A surface that mixes helices with an exposed strand edge poses two chemical problems at once: a binder must cover nonpolar side chains while finding hydrogen-bond partners for the polar groups among them. Such a site on the NTF2-related export protein of Parachela was the target for a nanobody.

The target sequence was: MADFRVQFEEIGGAFVQHFYNLFDNANAESRANNLIPLFLNEQCFQTYENSKASGVEAIRACLQKLSFQKIQRSITTVDCQPLSDGVLVGVMGMVKTDEDPVHSYSETFVLRATNNNFFITNHIFRMAIHNVG

The starting nanobody was: QVQLVESGGGVVQAGGSLRLSCAASGSGFGIDFLAWYRQAPGNVRRLVAAINTFQPEPNYEDSVRGRFTISRDNAENTVSLQMNSLKPEDTAIYYCNVLFITRDTYQFGISWGQGTQVTVSS

Structure prediction before any mutation:
């Protein structure tokens, strides 16, 4: 059984690498199917840019809409904080999809444990694009 | 399923050395984090040393830095903890720990060994 007060850094860091390995190496068709097992059934919420989803079937639909073929990622920092029964994870980094420009991004996960497995209950992804002109 | 078997614990005099070993068995998983934790009587389990593929160097608790060395043998799927210059305060049950993902079902999970006692007598 996980002890989040002790293990939050290790759990959060390893989770981010697993998530991105699945996310970045999947094609558009397989990405949703590969990632859905990481989400907690009907107790999960996702904000992905302007798309909001509740529950795994809505999240699957949102993930299936991501159509890029190639993605390159550079993680700048992973911040983790313990929760009473989980881990809050914040990621800042840079991504490039297909031939698009490189963008900074912010990504947040809340993880909860069930029977020695960890599941996402909350997920937020945002391109960190500021209108500077 | 990832199963962990620890070995190498025992009783040793202060200043002595021990080498702990942990073998991970099972198939169909990837392991990106391997660690040793310890639990002294009446205390919570605490990280001692870890290998994290996302970090260039192993991580160590301050009190063991320079005395303990964690290493991984991917060919034998084992993680070891070389403990030198042992002190009475190192007395604890030592637990092997991994964080893993299953390749077929993509679940992200945790596994612990049963623990091995290390006792350092003065």
């Amino acid at each position: 059984m996980a002890d989040f007060r002790v293990q939050f850094e290790e759990i959060g860091g390893a989770f981010v690498q697993h998530f991105y390995n699945l996310f970045d190496n999947a094609n558009a068709e397989s990405r949703a199917n590969n990632l859905i097992p990481l989400f907690l059934n009907e107790q999960c919420f996702q904000t992905y840019e302007n798309s909001k989803a509740s529950g795994v079937e809505a999240i699957r639909a949102c993930l299936q809409k991501l159509s890029f073929q190639k993605i390159q990622r550079s993680i700048t920092t992973v911040d983790c904080q313990p929760l009473s029964d989980g881990v809050l994870v914040g990621v800042m980094g840079m991504v490039k999809t297909d031939e698009d420009p490189v963008h900074s991004y912010s990504e947040t996960f809340v993880l909860r444990a069930t029977n020695n497995n960890f599941f996402i209950t909350n997920h937020i992804f945002r391109m960190a694009i500021h209108n500077v002109g | 399923q990832v199963q962990l078997v620890e070995s190498g614990g025992g009783v040793v005099q202060a200043g002595g050395s021990l080498r702990l070993s942990c073998a991970a068995s099972g198939s169909g998983f990837g392991i990106d984090f391997l660690a040793w934790y310890r639990q002294a009587p009446g205390n919570v389990r605490r990280l001692v040393a870890a290998i994290n593929t996302f970090q260039p160097e192993p991580n160590y608790e301050d009190s063991v830095r320079g005395r303990f060395t964690i290493s991984r043998d991917n060919a034998e799927n084992t993680v070891s903890l070389q403990m030198n210059s042992l002190k009475p305060e190192d007395t604890a049950i030592y637990y092997c720990n991994v964080l893993f993902i299953t390749r077929d079902t993509y679940q992200f999970g945790i596994s612990w060994g049963q623990g091995t006692q290390v006792t350092v007598s003065s």

All structures and outcomes were computed rather than measured, each effect coming from a comparison of predicted interfaces. Numbering ran sequentially along each chain, without an antibody scheme. Each mutant was made from the best design so far, called the template, and compared with it. Throughout, substituted residues belong to the binder and their contact partners to the target.

The first mutant changed Phe108 to Leu and Gly109 to Ser in CDR3. Phe108 had lain against Ala14, Phe15, His18 and Phe118, pairing with the Phe118 backbone, while Gly109 had only grazed Asn116 through Phe118. According to the prediction, the substitutions made the binder better at holding the target, and this mutant became the template. Leu108 kept all but the His18 contact, and Ser109 hydrogen-bonded to Asn117 and the Asn116 backbone. The binder's Tyr106 left Leu22 and Asn34 but bonded to His18, while its Gln107 reached Pro37 and Phe119. The added hydrogen bonds plausibly helped, although neither substitution was tested alone.

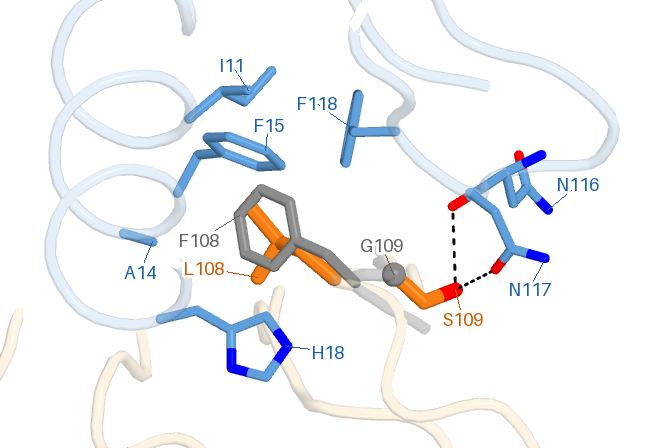
Phe108 to Leu and Gly109 to Ser, with old side chains in gray, new ones in orange, and target residues including Phe15, Asn116, Asn117 and Phe118 in blue. In every panel, a dashed line is a polar contact in that particular model; the description keeps to bonds found in a majority of the models.

The next mutant combined Phe54 to Gly in CDR2 with Tyr106 to Lys and Gln107 to Ser in CDR3. Phe54 had touched Gln17, the Tyr106 backbone had bonded to His18, and Gln107 had bonded to Asn117 and the Pro37 backbone while resting on Phe119. Carrying these substitutions, the nanobody was predicted to be a far weaker binder than the template. Lys106 kept the backbone bond, but Gly54 made no stable contact and Ser107 retained only Phe119, suggesting that the shorter residues could not reach their partners.

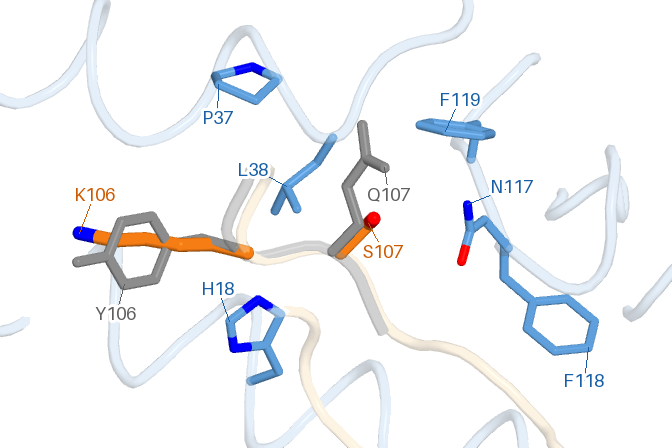
Gln107 to Ser and Tyr106 to Lys, near target His18, Pro37, Asn117 and Phe119.

Leu108 to Trp and Ser109 to Tyr enlarged the residues that had covered Ala14, Phe15 and Phe118 and bonded to Asn116 and Asn117. Introducing them gave a steep decline in predicted binding. No reliable binding geometry emerged, so crowding of the strand edge by the rings remained a conjecture.

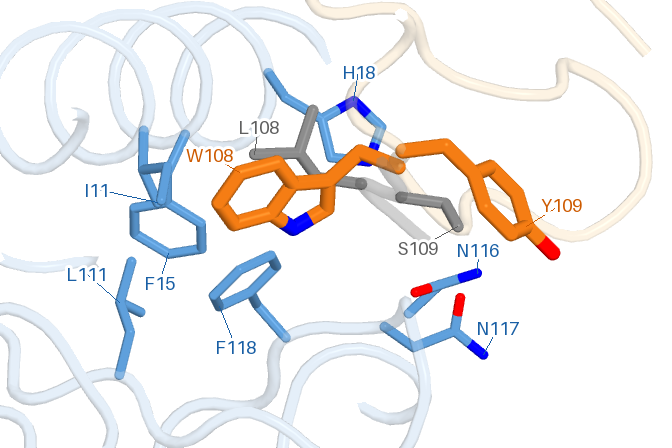
Leu108 to Trp and Ser109 to Tyr, near target Phe15, Asn116, Asn117 and Phe118.

Another CDR3 mutant changed Thr105 to Ser, Tyr106 to Asn and Ser109 to Tyr. Thr105 had brushed Pro37, Tyr106 had bonded to His18, and Ser109 to Asn116 and Asn117. When these were introduced, the model showed much looser binding. The nanobody could not be placed with confidence. Tyr109, shared with the preceding mutant, was a reasonable suspect.

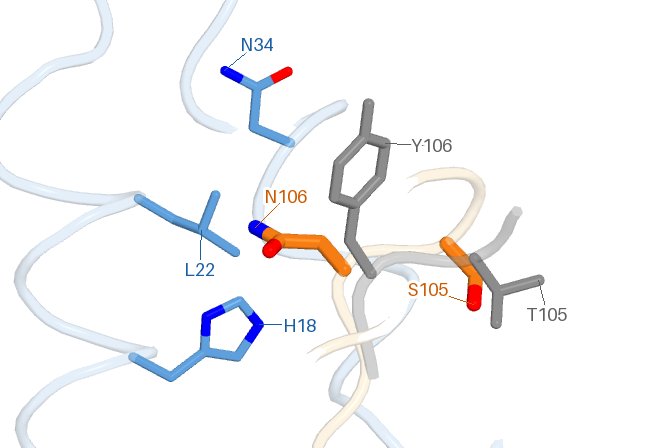
Tyr106 to Asn and Thr105 to Ser, superposed on the template's pose, near target His18, Leu22 and Asn34.

Ile101 to Leu, Leu108 to Tyr and Ile110 to Leu were then made together in CDR3. Ile101 had leaned on His18, and Leu108 on the nonpolar patch around Phe15. Ile110 had contacted Ala2, Asn116 and Phe118 and paired with the Asn116 backbone. By the prediction, the combination made the binder far worse at holding the target. The complex was too uncertain to interpret, though a larger, hydroxyl-bearing side chain may have suited the patch poorly.

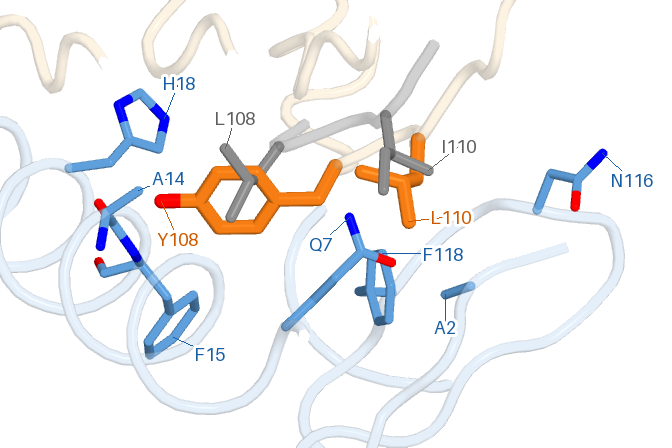
Leu108 to Tyr and Ile110 to Leu, near target Ala2, Phe15, Asn116 and Phe118.

Leu108 to Met and Ile110 to Asp altered the hydrophobic residues that paired with the backbones of Phe118 and Asn116. With both, the nanobody was expected to be a weaker binder than the template. It shifted on the target, and although Met108 kept the leucine's contacts and added His18, Asp110 lost Asn116, backbone bond included. Placing a carboxylate against Ala2 and Phe118 probably cost favorable interactions with water.

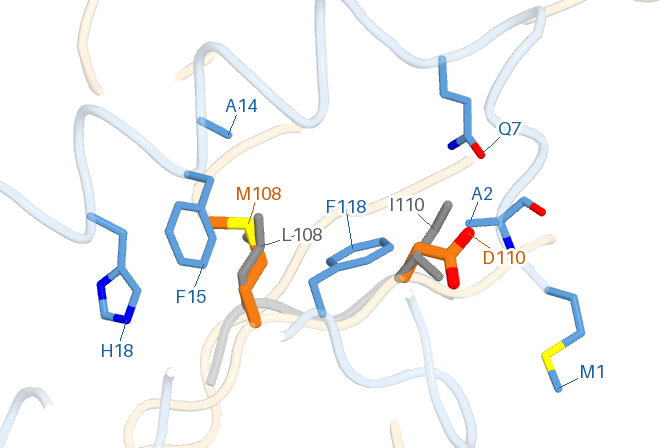
Leu108 to Met and Ile110 to Asp, near target Ala2, Phe15, His18 and Phe118.

Asn97 to Tyr and Ile101 to Leu replaced the CDR3 residues that had hydrogen-bonded to Gln7 and touched His18, respectively. Their introduction brought a large decline in computed binding. Leu101 still met His18, but Tyr97 lay against Gln7 without bonding to it. The binder's Tyr106 lost its bond to His18 and its Leu108 lost side-chain contact with Phe118, losses that new contacts from its Asp32 apparently could not offset.

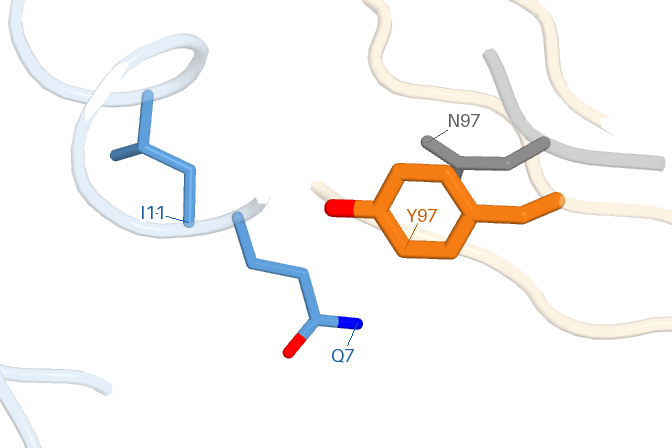
Asn97 to Tyr, near target Gln7 and Ile11.

Ile101 to Pro and Ile110 to Val changed one isoleucine beside His18 and another beside Ala2, Asn116 and Phe118. Once they were introduced, modelled binding was much looser. No dependable pose was found. Proline, which restricts the backbone and lacks an amide hydrogen, may have distorted CDR3, but its effect was not separated from that of valine.

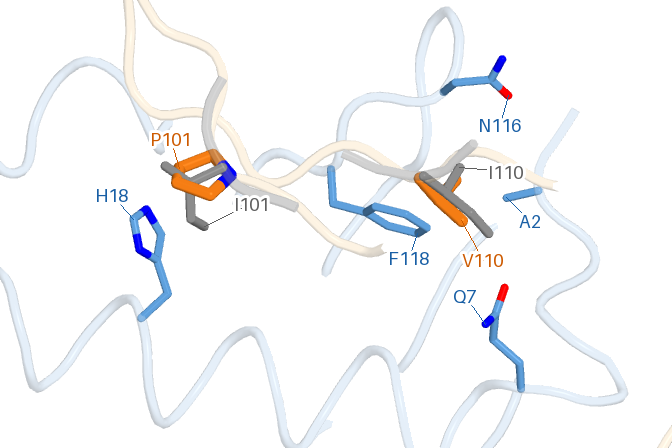
Ile110 to Val and Ile101 to Pro, near target Ala2, His18, Asn116 and Phe118.

Phe54 to Met, Ile101 to His and Ser109 to Val affected contacts with Gln17, His18 and the Asn116 and Asn117 pair, respectively. According to the prediction, they left the binder much less able to hold the target. Its placement was unresolved, but valine has no hydroxyl with which to reproduce the serine's hydrogen bonding, and this could have contributed.

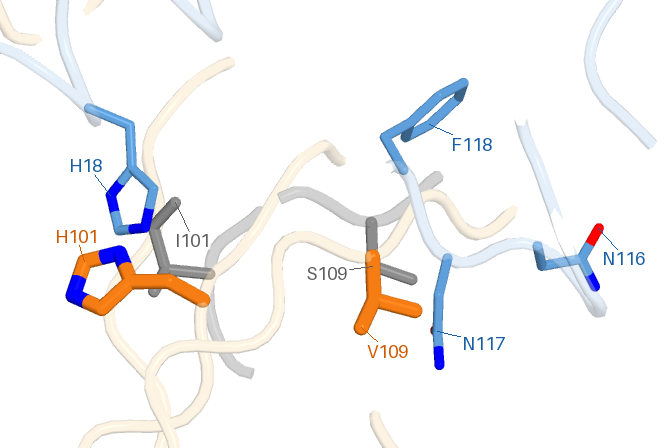
Ser109 to Val and Ile101 to His, near target His18, Asn116, Asn117 and Phe118.

Tyr106 to Phe was paired with Ser109 to Glu, at positions that had bonded to His18 and to Asn116 and Asn117. Carrying the pair, the nanobody was predicted to bind far more weakly than the template. No trustworthy contacts could be read. Since residue 106 had bonded through its backbone, the long, charged glutamate seemed the likelier cause.

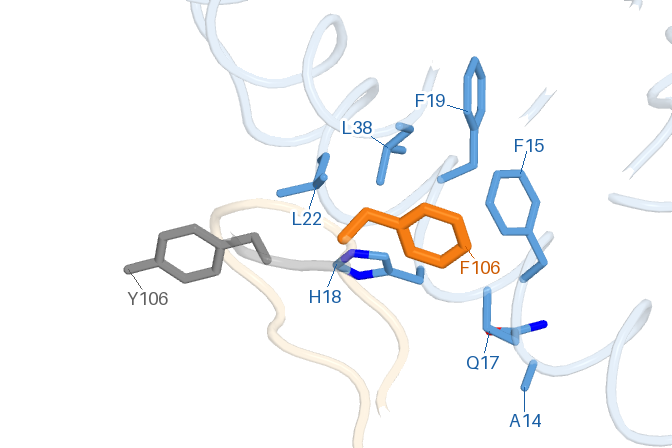
Tyr106 to Phe, superposed on the template's pose, near target Phe15, His18 and Leu22.

Phe54 to Leu and Leu108 to Lys replaced the side chains resting on Gln17 and on Ala14, Phe15 and Phe118. Introducing them produced a sharp fall in predicted binding. The model settled on no convincing arrangement, perhaps because a charged amine is costly to bury against a nonpolar patch.

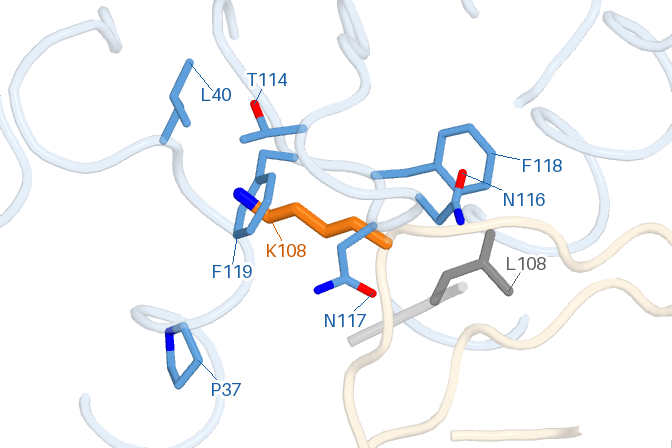
Leu108 to Lys, superposed on the template's pose, near target Pro37, Asn117, Phe118 and Phe119.

Leu108 to Phe restored the starting residue beside Phe15 and Phe118, and came with Ile110 to Leu beside Ala2 and Asn116. When both were introduced, the calculation showed far looser binding. Backbone pairing survived, but Leu110 no longer packed against Asn116, and the binder's Gln107 lost Pro37, Asn117 and Phe119. Despite gains along the target helix by binder Tyr37 and Phe54, CDR3 appeared sensitive to side-chain shape even when hydrophobicity was conserved.

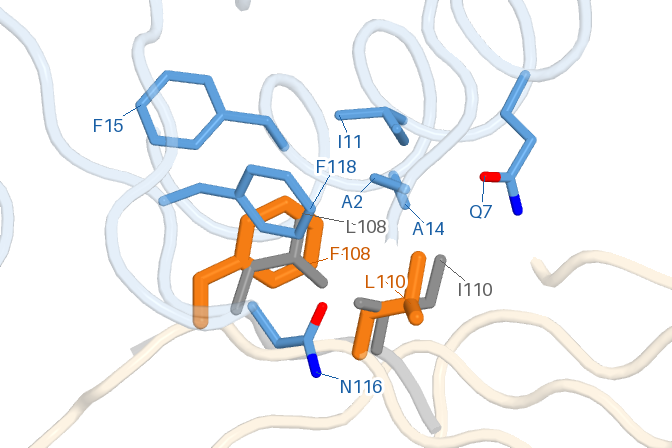
Leu108 to Phe and Ile110 to Leu, near target Ala2, Phe15, Asn116 and Phe118.

Ser109 to His and Ile110 to Thr changed neighbors that had both bonded to the Asn116 backbone. In the prediction, they made the binder far worse at holding the target. Yet both new residues kept their predecessors' contacts, His109 added packing, and only the bond from binder Gln107 to Asn117 disappeared. The contacts did not readily explain so large a loss.

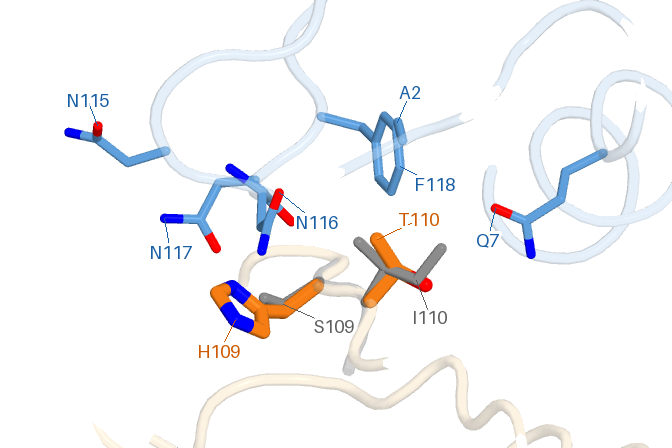
Ile110 to Thr and Ser109 to His, near target Ala2, Asn116, Asn117 and Phe118.

Gln107 to Tyr, Leu108 to Trp and Ile110 to Leu remodelled the segment that had run along target Asn116 through Phe119. With these substitutions, the nanobody was expected to be a much weaker binder than the template. Its position on the target was uncertain. Loss of the glutamine amide and added bulk at 108 were both possible causes.

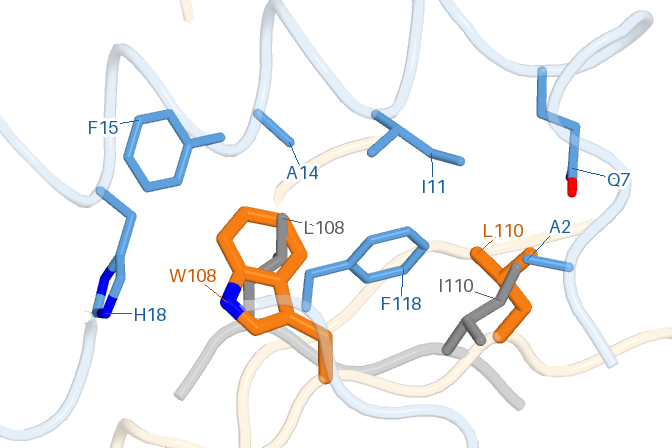
Leu108 to Trp and Ile110 to Leu, near target Ala2, Ala14, Phe15 and Phe118.

Phe33 to Glu in CDR1 accompanied Leu108 to Ser. Phe33 had lain against Glu10, and Leu108 against Ala14, Phe15 and Phe118. Introducing the pair led to a large drop in computed binding. Without a credible pose, it could only be inferred that Glu33 might repel Glu10 and that serine would cover the patch poorly.

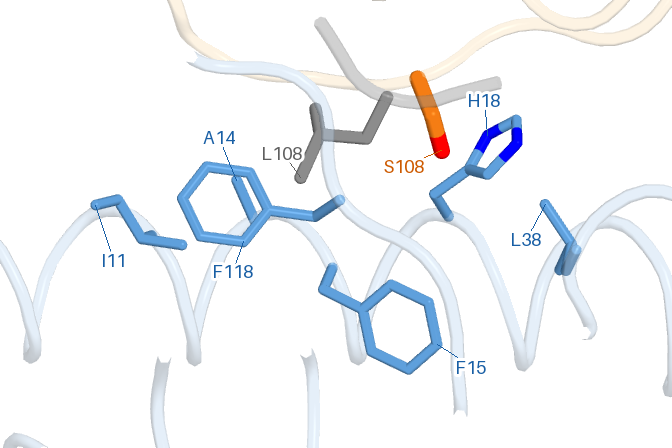
Leu108 to Ser, near target Ile11, Ala14, Phe15 and Phe118.

Leu99 to Lys and Tyr106 to Thr altered CDR3 where it had touched Glu10 and Ile11 and bonded to His18. When they were introduced, predicted binding loosened greatly. The interface was not reliably defined. Lysine might have paired with Glu10, but its charge may have been unfavorable beside Ile11, and a role for threonine could not be excluded.

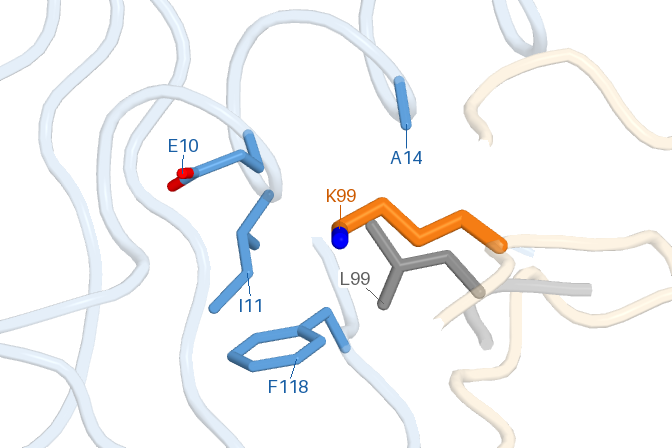
Leu99 to Lys, near target Glu10, Ile11, Ala14 and Phe118.

Tyr106 to Asn and Gln107 to Lys replaced the residues bonded to His18 and to Pro37 and Asn117. According to the prediction, they made the binder neither appreciably better nor worse at holding the target, and the template was retained. Asn106 kept the backbone bond and touched Leu22, while Lys107 lay against Pro37, Asn117 and Phe119 without hydrogen bonds. The added packing may have balanced the lost bonds.

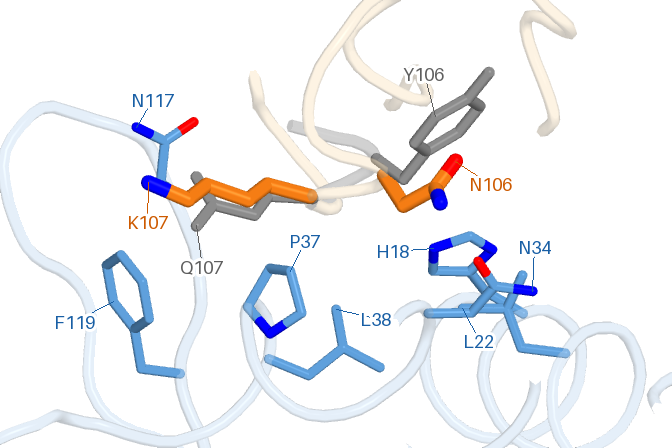
Gln107 to Lys and Tyr106 to Asn, near target His18, Leu22, Pro37, Asn117 and Phe119.

Phe33 to His, Ile101 to Val and Tyr106 to Asn changed the residue against Glu10 and both CDR3 partners of His18. Carrying them, the nanobody was predicted to be a stronger binder than the template, which it replaced. Each new residue kept its predecessor's contact. Elsewhere, binder Tyr37 and Thr53 gained hydrogen bonds to Gln7 and Gln17, respectively, and binder Phe54 reached Glu10. The smaller side chains may have let the nanobody settle better against the helix, though none could be credited individually.

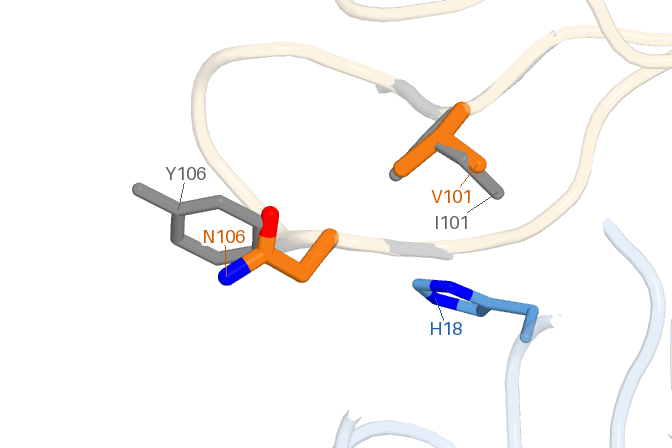
Tyr106 to Asn and Ile101 to Val, near target His18.

This mutant was the best design overall and was predicted to bind far better than the starting nanobody. It carried Phe33 to His, Ile101 to Val, Tyr106 to Asn, Phe108 to Leu and Gly109 to Ser.

Its sequence was: QVQLVESGGGVVQAGGSLRLSCAASGSGFGIDHLAWYRQAPGNVRRLVAAINTFQPEPNYEDSVRGRFTISRDNAENTVSLQMNSLKPEDTAIYYCNVLFVTRDTNQLSISWGQGTQVTVSS

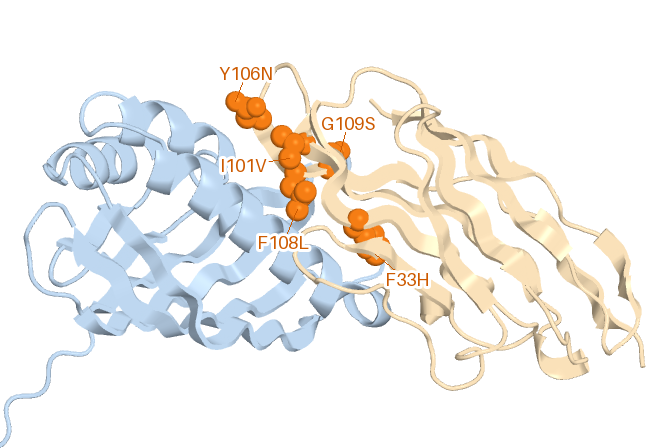
The whole final complex, with the target in pale blue, the binder in pale orange, and side chains that differ from the start as orange spheres.

Taken together, the predictions favored a CDR3 that paired its backbone with target Asn116 and Phe118 and alternated polar and nonpolar side chains along that edge. The preferred binder residues were a long polar one at 107, a medium-sized aliphatic leucine at 108 against Ala14, Phe15 and Phe118, a small hydrogen-bonding serine at 109, and isoleucine at 110 against Ala2 and Phe118. Along the target helix, they favored hydrogen-bond partners for Gln7 and Gln17 (binder Tyr37, Asn97 and Thr53) and nonpolar cover from binder Phe54 and Leu99, with framework Trp112 bonding to the backbone of target Met1. The binder's smaller His33, Val101 and Asn106 were favored as a set, with position 106 engaging His18 through its backbone.

The predictions disfavored combinations that put tryptophan, tyrosine, lysine or serine at binder position 108, enlarged Ser109, replaced Ile110, Phe54 or Asn97, shortened Gln107, placed leucine, proline or histidine at 101, or brought charge to 33 or 99. Because every mutant carried several substitutions, the preference at any one position remained an inference.